Engineer: The target is ETC complex subunit I from Alphaproteobacteria: MKMPNFDEKLRSPETAYETPLQVVHDNALSTDEKRRVLDAWRRDAEGLAEAANEGMAGGEPSRLREVALAQGLLDPPPAV

The starting design is a 92-residue minibinder: SDEEKIAEKATDKVQEEIPSMSRRDIEELVGHLMTILMNSETVEELKVRLRWWFKENNVLELFNLNKEDEEIFVRIMSEAHEAYRKVLAENQ

The two are predicted to dock like this:
């Protein structure tokens, strides 16, 4: 049975989750832990975009848009 | 689930009003907006949070949308919020 712990999620977010949005909904993580996982995922996504740029012209960054949108869900807006 | 049905209906409505947008992009965006919707107690809170989130995350640029498109999402998600609040009330 596969039950990745926080260290495994942090080390390899793409292996632990299907989508970055799933990190936001992971009730086993605190908000700080969610931020750390998404930050790590962003670094991974940026690295994949850099490698793709070197080898294949015109590709979109892998999951970078999805990660950025998920990161934006963790911070509450200012009160109105 | 009721949340999935609400999201699917919102996705259908957005597709009707923004035919040029791919369904995959709509589903991705609506999926994130549903998280904001479920955490908003009132429609006014929802609207403030949606507009703030669009601005802070450069959503218009990321999805090649204009301001009119943003207001379409705000309206459709506001209708979806009312439906969600009814589901919560019925599940008391």
């Amino acid at each position: 049975m596969k039950m990745p712990n926080f260290d495994e999620k942090l080390r390899s977010p793409e292996t632990a989750y299907e989508t970055p949005l799933q990190v936001v909904h992971d009730n086993a993580l605190s908000t700080d832990e969610k931020r750390r996982v998404l930050d790590a995922w962003r670094r991974d996504a940026e690295g994949l975009a850099e490698a793709a740029n070197e080898g294949m012209a015109g590709g979109e960054p892998s999951r970078l848009r999805e990660v950025a949108l998920a990161q934006g869900l963790l911070d509450p807006p200012p009160a109105v | 689930s009721d949340e999935e049905k609400i999201a699917e209906k919102a996705t259908d409505k957005v597709q009707e009003e923004i035919p040029s947008m791919s369904r995959r992009d709509i589903e991705e965006l609506v999926g994130h907006l549903m998280t904001i919707l479920m955490n908003s107690e009132t429609v006014e809170e929802l609207k403030v949070r949606l507009r703030w989130w669009f601005k802070e995350n450069n959503v218009l640029e990321l999805f090649n949308l204009n301001k009119e498109d943003e207001e379409i999402f705000v309206r459709i998600m506001s209708e979806a919020h009312e439906a969600y609040r009814k589901v919560l009330a019925e599940n008391q």

What does the site look like?

Analyst: It spans the target's helical residues around L21 and H25 and from R65 to L73, plus a proline-rich loop ending at V80. On binder helix 2, D25 and E28 form salt bridges with target R65, while H32, T35 and I36 gather around target L73. Helix 3 follows the loop and sets W53 against target L69 and L73. Helix 4 meets target R65 and L69. All structures and binding outcomes here are computed, not measured.

Engineer: Each step replaces binder residues in the baseline, the best design so far. What's the verdict on H32E with V59R?

Analyst: Unfavourable, with far weaker predicted binding. Binder H32 lies against target L21, L69 and L73, and V59, on helix 4, grazes target L69. The variant has no reliable pose. Charges beside those leucines are probably costly, but either replacement could be responsible.

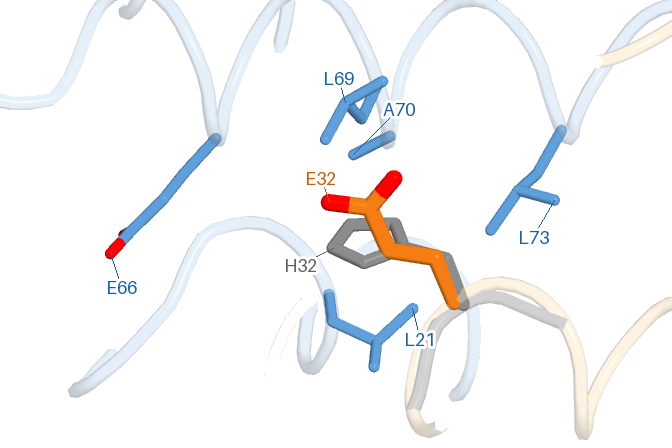
H32E laid onto the earlier pose near target L21, L69 and L73, with the old side chain gray, the new one orange and target residues blue. Here and below, any dashes link polar atoms that lie close in one sampled model; the text counts only contacts that most of the models share.

Engineer: True or false: T35Q would boost affinity.

Analyst: False; predicted affinity goes down. Binder T35 hydrogen-bonds to target H25 and rests on target L73, while the variant's placement is uncertain. Glutamine can also hydrogen-bond, but may be too long here.

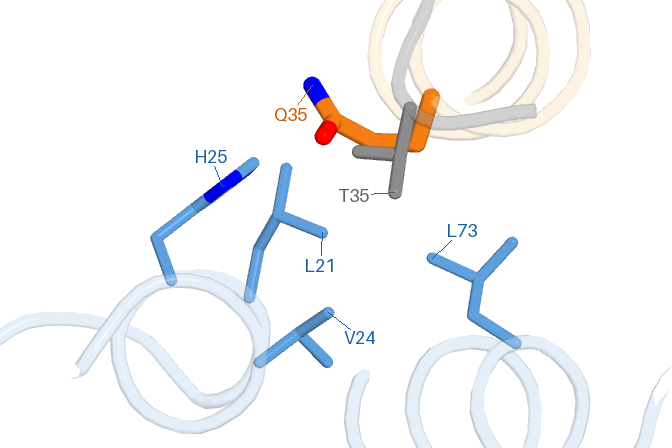
T35Q near target L21, V24, H25 and L73.

Engineer: What is the expected outcome of E28W?

Analyst: Probably much diminished binding. Binder E28 pairs with target R65, though it also lies against the like-charged target E66. No dependable pose emerges with tryptophan, which suggests that its bulk or the lost salt bridge outweighs any relief from repulsion.

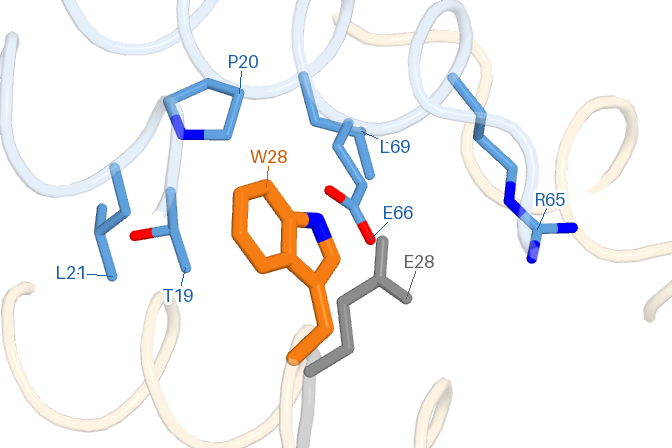
E28W near target L21, R65, E66 and L69.

Engineer: Does F63G enhance binding?

Analyst: No, it sharply reduces predicted binding. Binder F63, on helix 4, covers target R65 and L69, and the variant cannot be placed reliably. Glycine removes that ring and may also loosen the helix.

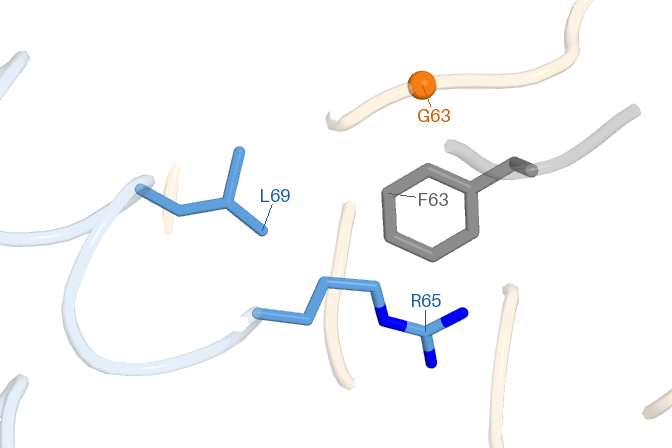
F63G laid onto the earlier pose, beside target R65 and L69.

Engineer: Does E45Q leave binding unchanged?

Analyst: No, predicted binding goes up greatly, and E45Q enters the baseline. Neither side chain at this helix 3 position steadily touches the target. Elsewhere, binder T35 gains packing against target H25, and binder W52 against target D75. Removing a negative charge may help indirectly, but the contacts don't show how.

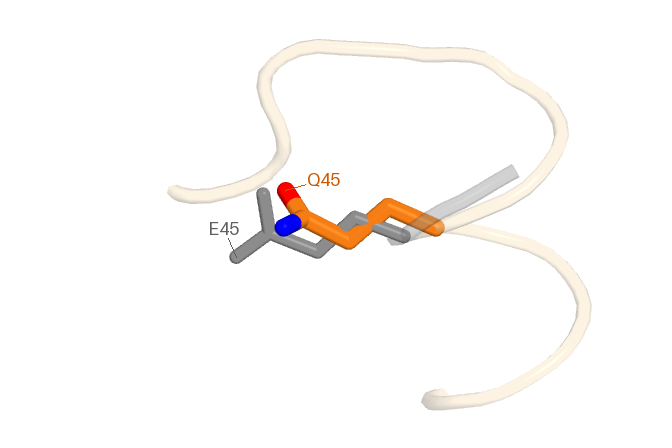
E45Q, with no target residue close enough to draw.

Engineer: What's the verdict on T35N with F63D?

Analyst: Unfavourable, with much weaker modelled binding. Binder T35 meets target H25 and L73, and binder F63 meets target R65 and L69; the variant has no trustworthy pose. Aspartate might attract the arginine but would cover the leucine poorly. The two replacements' effects can't be separated.

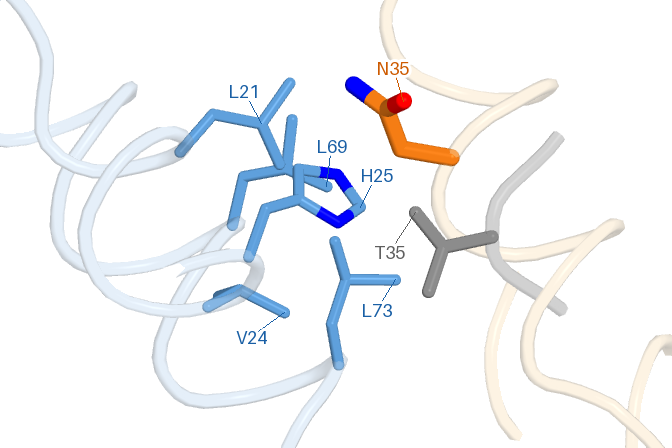
T35N near target V24, H25 and L73.

Engineer: True or false: E28D with H32E would boost affinity.

Analyst: False; computed affinity falls steeply. The variant's placement is unresolved. A shorter acid at binder position 28 may struggle to reach target R65, while glutamate at 32 would put a charge where histidine lies among the target's leucines. Either could matter.

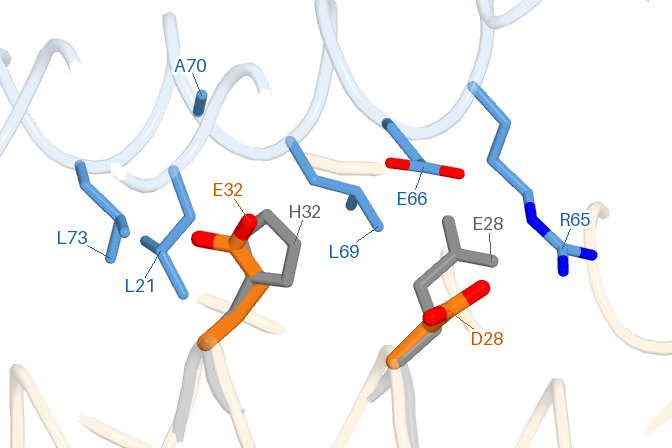
E28D and H32E laid onto the earlier pose, near target L21, R65, E66, L69 and L73.

Engineer: What is the expected outcome of L62E?

Analyst: Probably greatly diminished binding. In the baseline, binder L62 on helix 4 leans on target R65 and hydrogen-bonds to it through the backbone. Glutamate looks like a partner for arginine, yet gives no credible pose. Nonpolar packing along the arginine's stem may matter more than another charge.

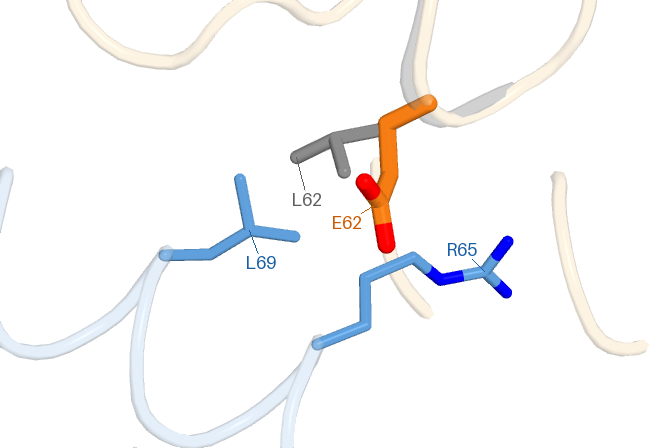
L62E laid onto the earlier pose, beside target R65 and L69.

Engineer: Does L62T enhance binding?

Analyst: No, predicted binding drops heavily. Leucine's fit against target R65 gives way to an uncertain pose. Threonine is neutral, so charge isn't the whole story; leucine's reach, hydrophobicity and preference for helices may all count.

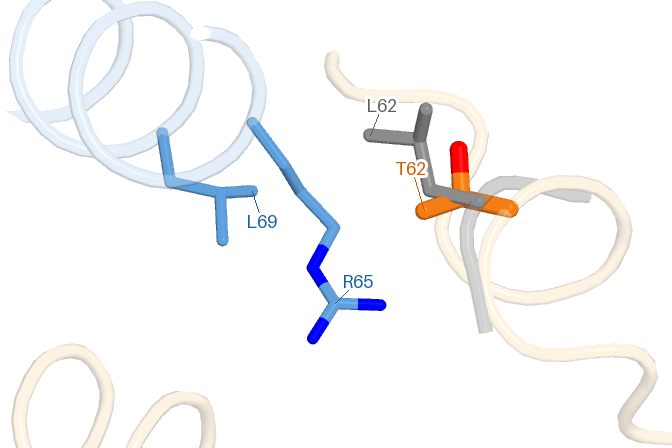
L62T laid onto the earlier pose, beside target R65 and L69.

Engineer: Does V48T leave binding unchanged?

Analyst: No, modelled binding goes down. Binder V48, on helix 3, sits against target V80, whereas threonine only brushes target P78. The two side chains have similar shapes, so trading a methyl for a hydroxyl probably spoils a hydrophobic contact.

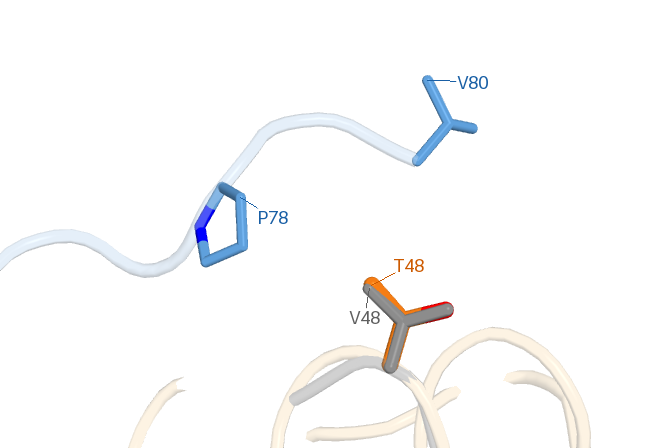
V48T near target P78 and V80.

Engineer: What's the verdict on N57E?

Analyst: Unfavourable, with far weaker predicted binding. Binder N57, on helix 3, skims target A68, L69 and G72, while glutamate presses against L69. Binder R24 gains a hydrogen bond to target S62, and binder W52 loses its packing with target D75. A charge against leucine may cost more than the new contacts return.

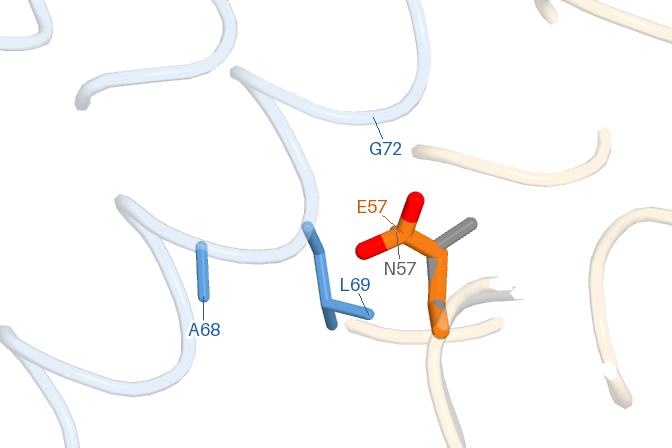
N57E near target A68, L69 and G72.

Engineer: True or false: T35V with F63Y would boost affinity.

Analyst: True, predicted affinity goes up, and both join the baseline. Valine keeps target L73 but gives up target H25, hydrogen bond included. Tyrosine covers target R65 and L69 as phenylalanine does. Binder W53 gains a hydrogen bond to the backbone of target G72, and binder L62 reaches target L69. These similarly shaped replacements may let the interface settle more snugly, though neither earns the credit alone.

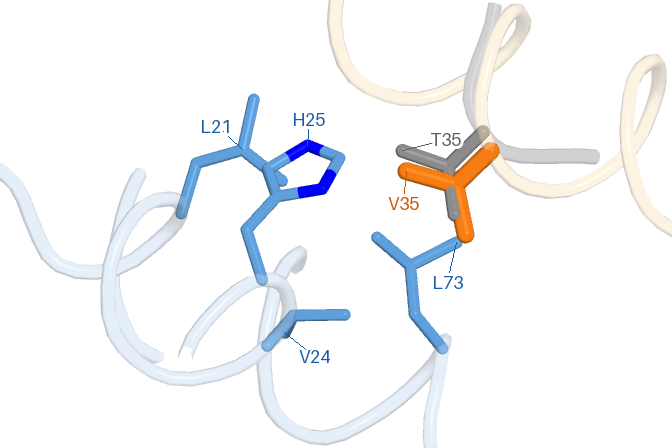
T35V near target L21, V24, H25 and L73.

Engineer: What is the expected outcome of L62E on this baseline?

Analyst: Probably much diminished binding again. Binder L62 now touches both target R65 and L69, and glutamate leaves the pose in doubt. The same result in two backgrounds supports a need for nonpolar packing here.

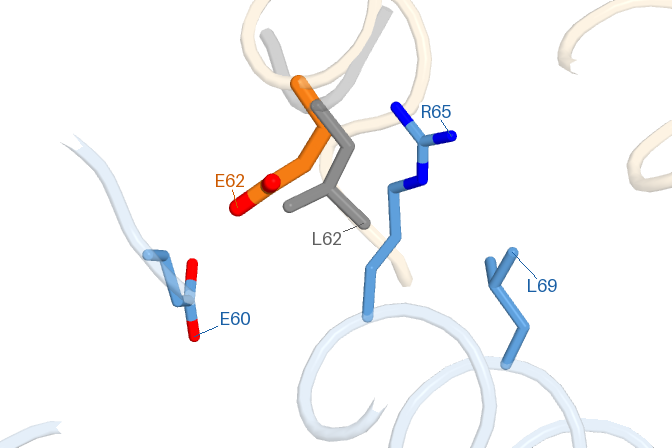
L62E laid onto the earlier pose, near target E60, R65 and L69.

Engineer: Does R49T enhance binding?

Analyst: No, it greatly reduces computed binding. Both side chains touch target P77 from helix 3. However, binder L62 loses its backbone hydrogen bond to target R65 and its packing with target L69. The shorter residue may shift how the whole binder sits.

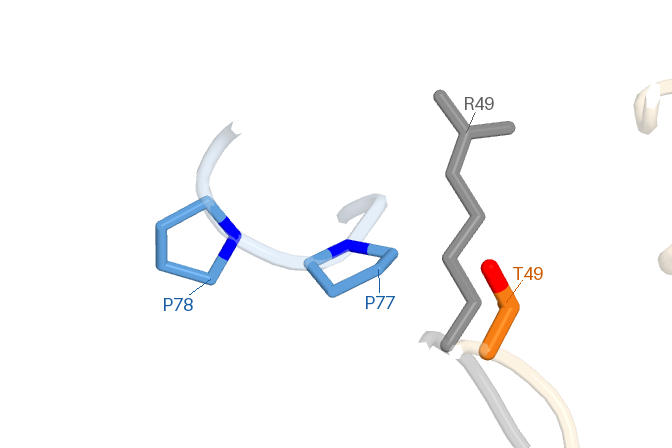
R49T near target P77 and P78.

Engineer: Does R49Y leave binding unchanged?

Analyst: Yes, predicted binding is about the same, and the baseline keeps R49. Tyrosine rests on target P77 just as arginine does. Alongside the threonine result, this suggests that side-chain size matters more than positive charge.

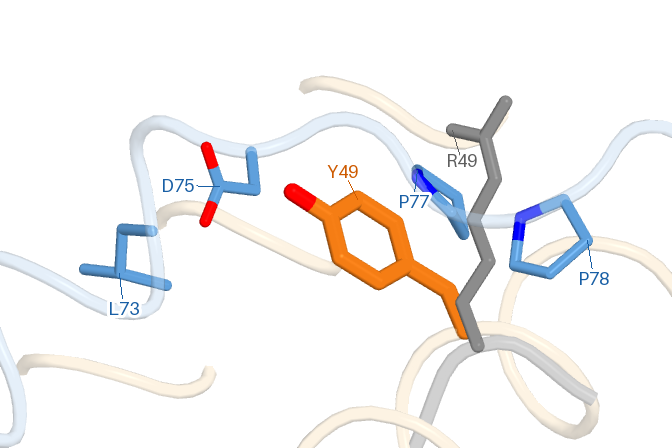
R49Y near target L73, D75, P77 and P78.

Engineer: What's the verdict on H32Q?

Analyst: Unfavourable, with much weaker modelled binding. Binder H32 nestles among target L21, L69 and L73, while glutamine yields no convincing pose. Although neutral, a flexible polar amide probably substitutes poorly for a flat ring on this nonpolar patch.

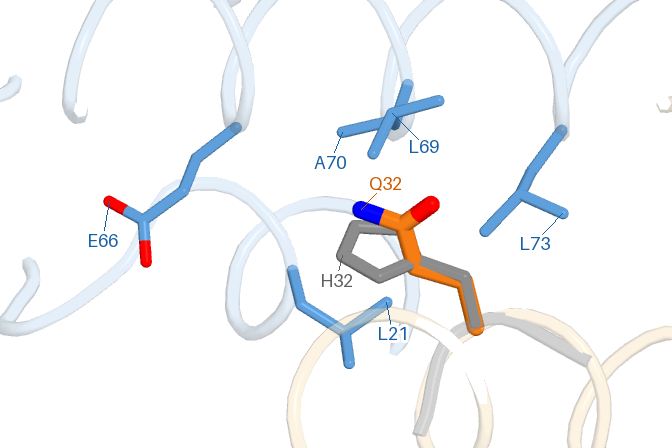
H32Q laid onto the earlier pose, near target L21, L69 and L73.

Engineer: True or false: D25Q with V35W would boost affinity.

Analyst: False; predicted affinity drops sharply. The variant can't be positioned with confidence. Glutamine cannot keep binder D25's salt bridge to target R65, and tryptophan may crowd the spot where valine meets target L73. Their separate contributions are unknown.

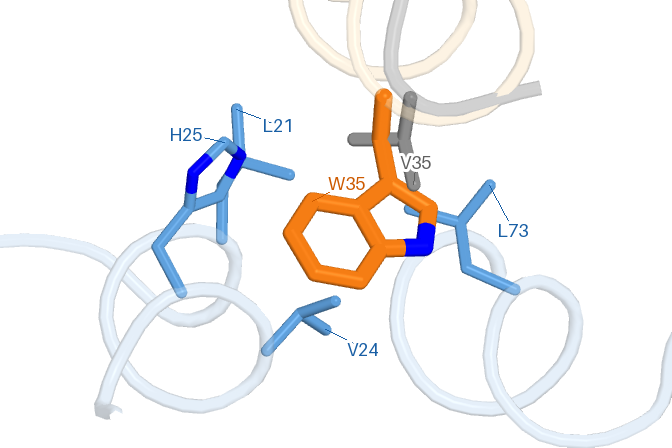
V35W near target L21, V24, H25 and L73.

Engineer: What is the expected outcome of H32F?

Analyst: Probably improved binding, and H32F enters the baseline. Phenylalanine keeps histidine's contacts with target L21, L69 and L73 and adds target E66 and A70. Binder N57 now settles against target L69, although binder W53 loses its hydrogen bond to target G72. A fully nonpolar ring seems to suit this leucine-lined patch better.

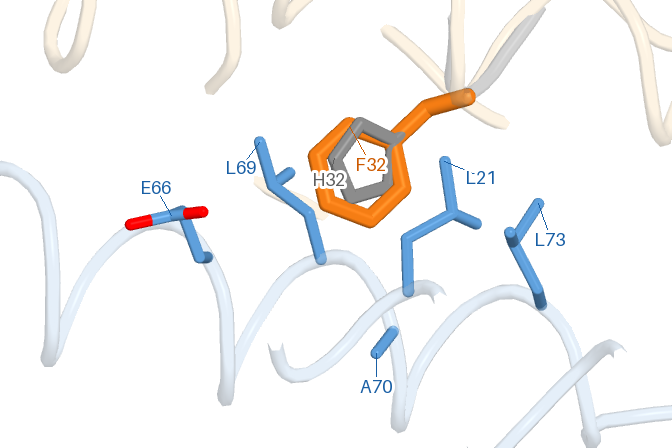
H32F near target L21, E66, L69, A70 and L73.

Engineer: Which design comes out best overall?

Analyst: The one carrying H32F, T35V, E45Q and F63Y. It is predicted to bind far better than the start, with a confidently modelled interface. Its sequence is: SDEEKIAEKATDKVQEEIPSMSRRDIEELVGFLMVILMNSETVEQLKVRLRWWFKENNVLELYNLNKEDEEIFVRIMSEAHEAYRKVLAENQ

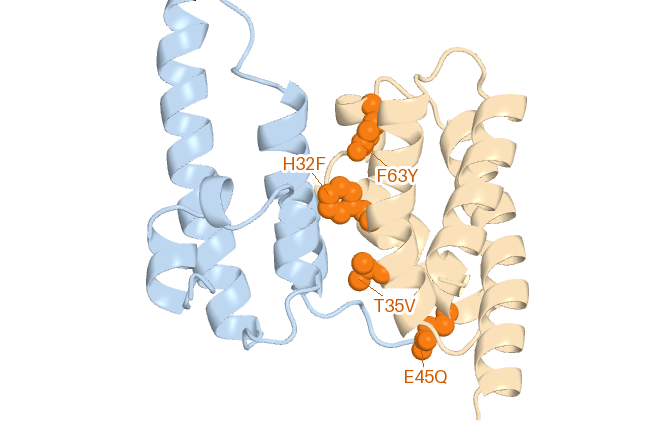
The whole final complex, with the target pale blue, the binder pale orange and side chains that differ from the start as orange spheres.

Engineer: So what does this target want from a binder?

Analyst: The predictions favour nonpolar cover over target L21, L69 and L73. That means phenylalanine at binder position 32 and a compact residue such as valine at 35, with I36 and W53 alongside. Around target R65, they favour keeping the binder's acids at 25 and 28 for salt bridges, with leucine at 62 and an aromatic ring at 63 for packing.

Along the target's loop, where binder W52 lies on the prolines, they favour nonpolar valine at 48 and a large side chain, arginine or tyrosine, at 49. Away from direct contact, they prefer glutamine to glutamate at 45.

They argue against glutamate at binder positions 57 and 62, glutamine at 32 and 35, threonine at 48, 49 and 62, tryptophan at 28 and glycine at 63. Acids at 32 and 63 and tryptophan at 35 also look risky, though that evidence comes only from paired replacements.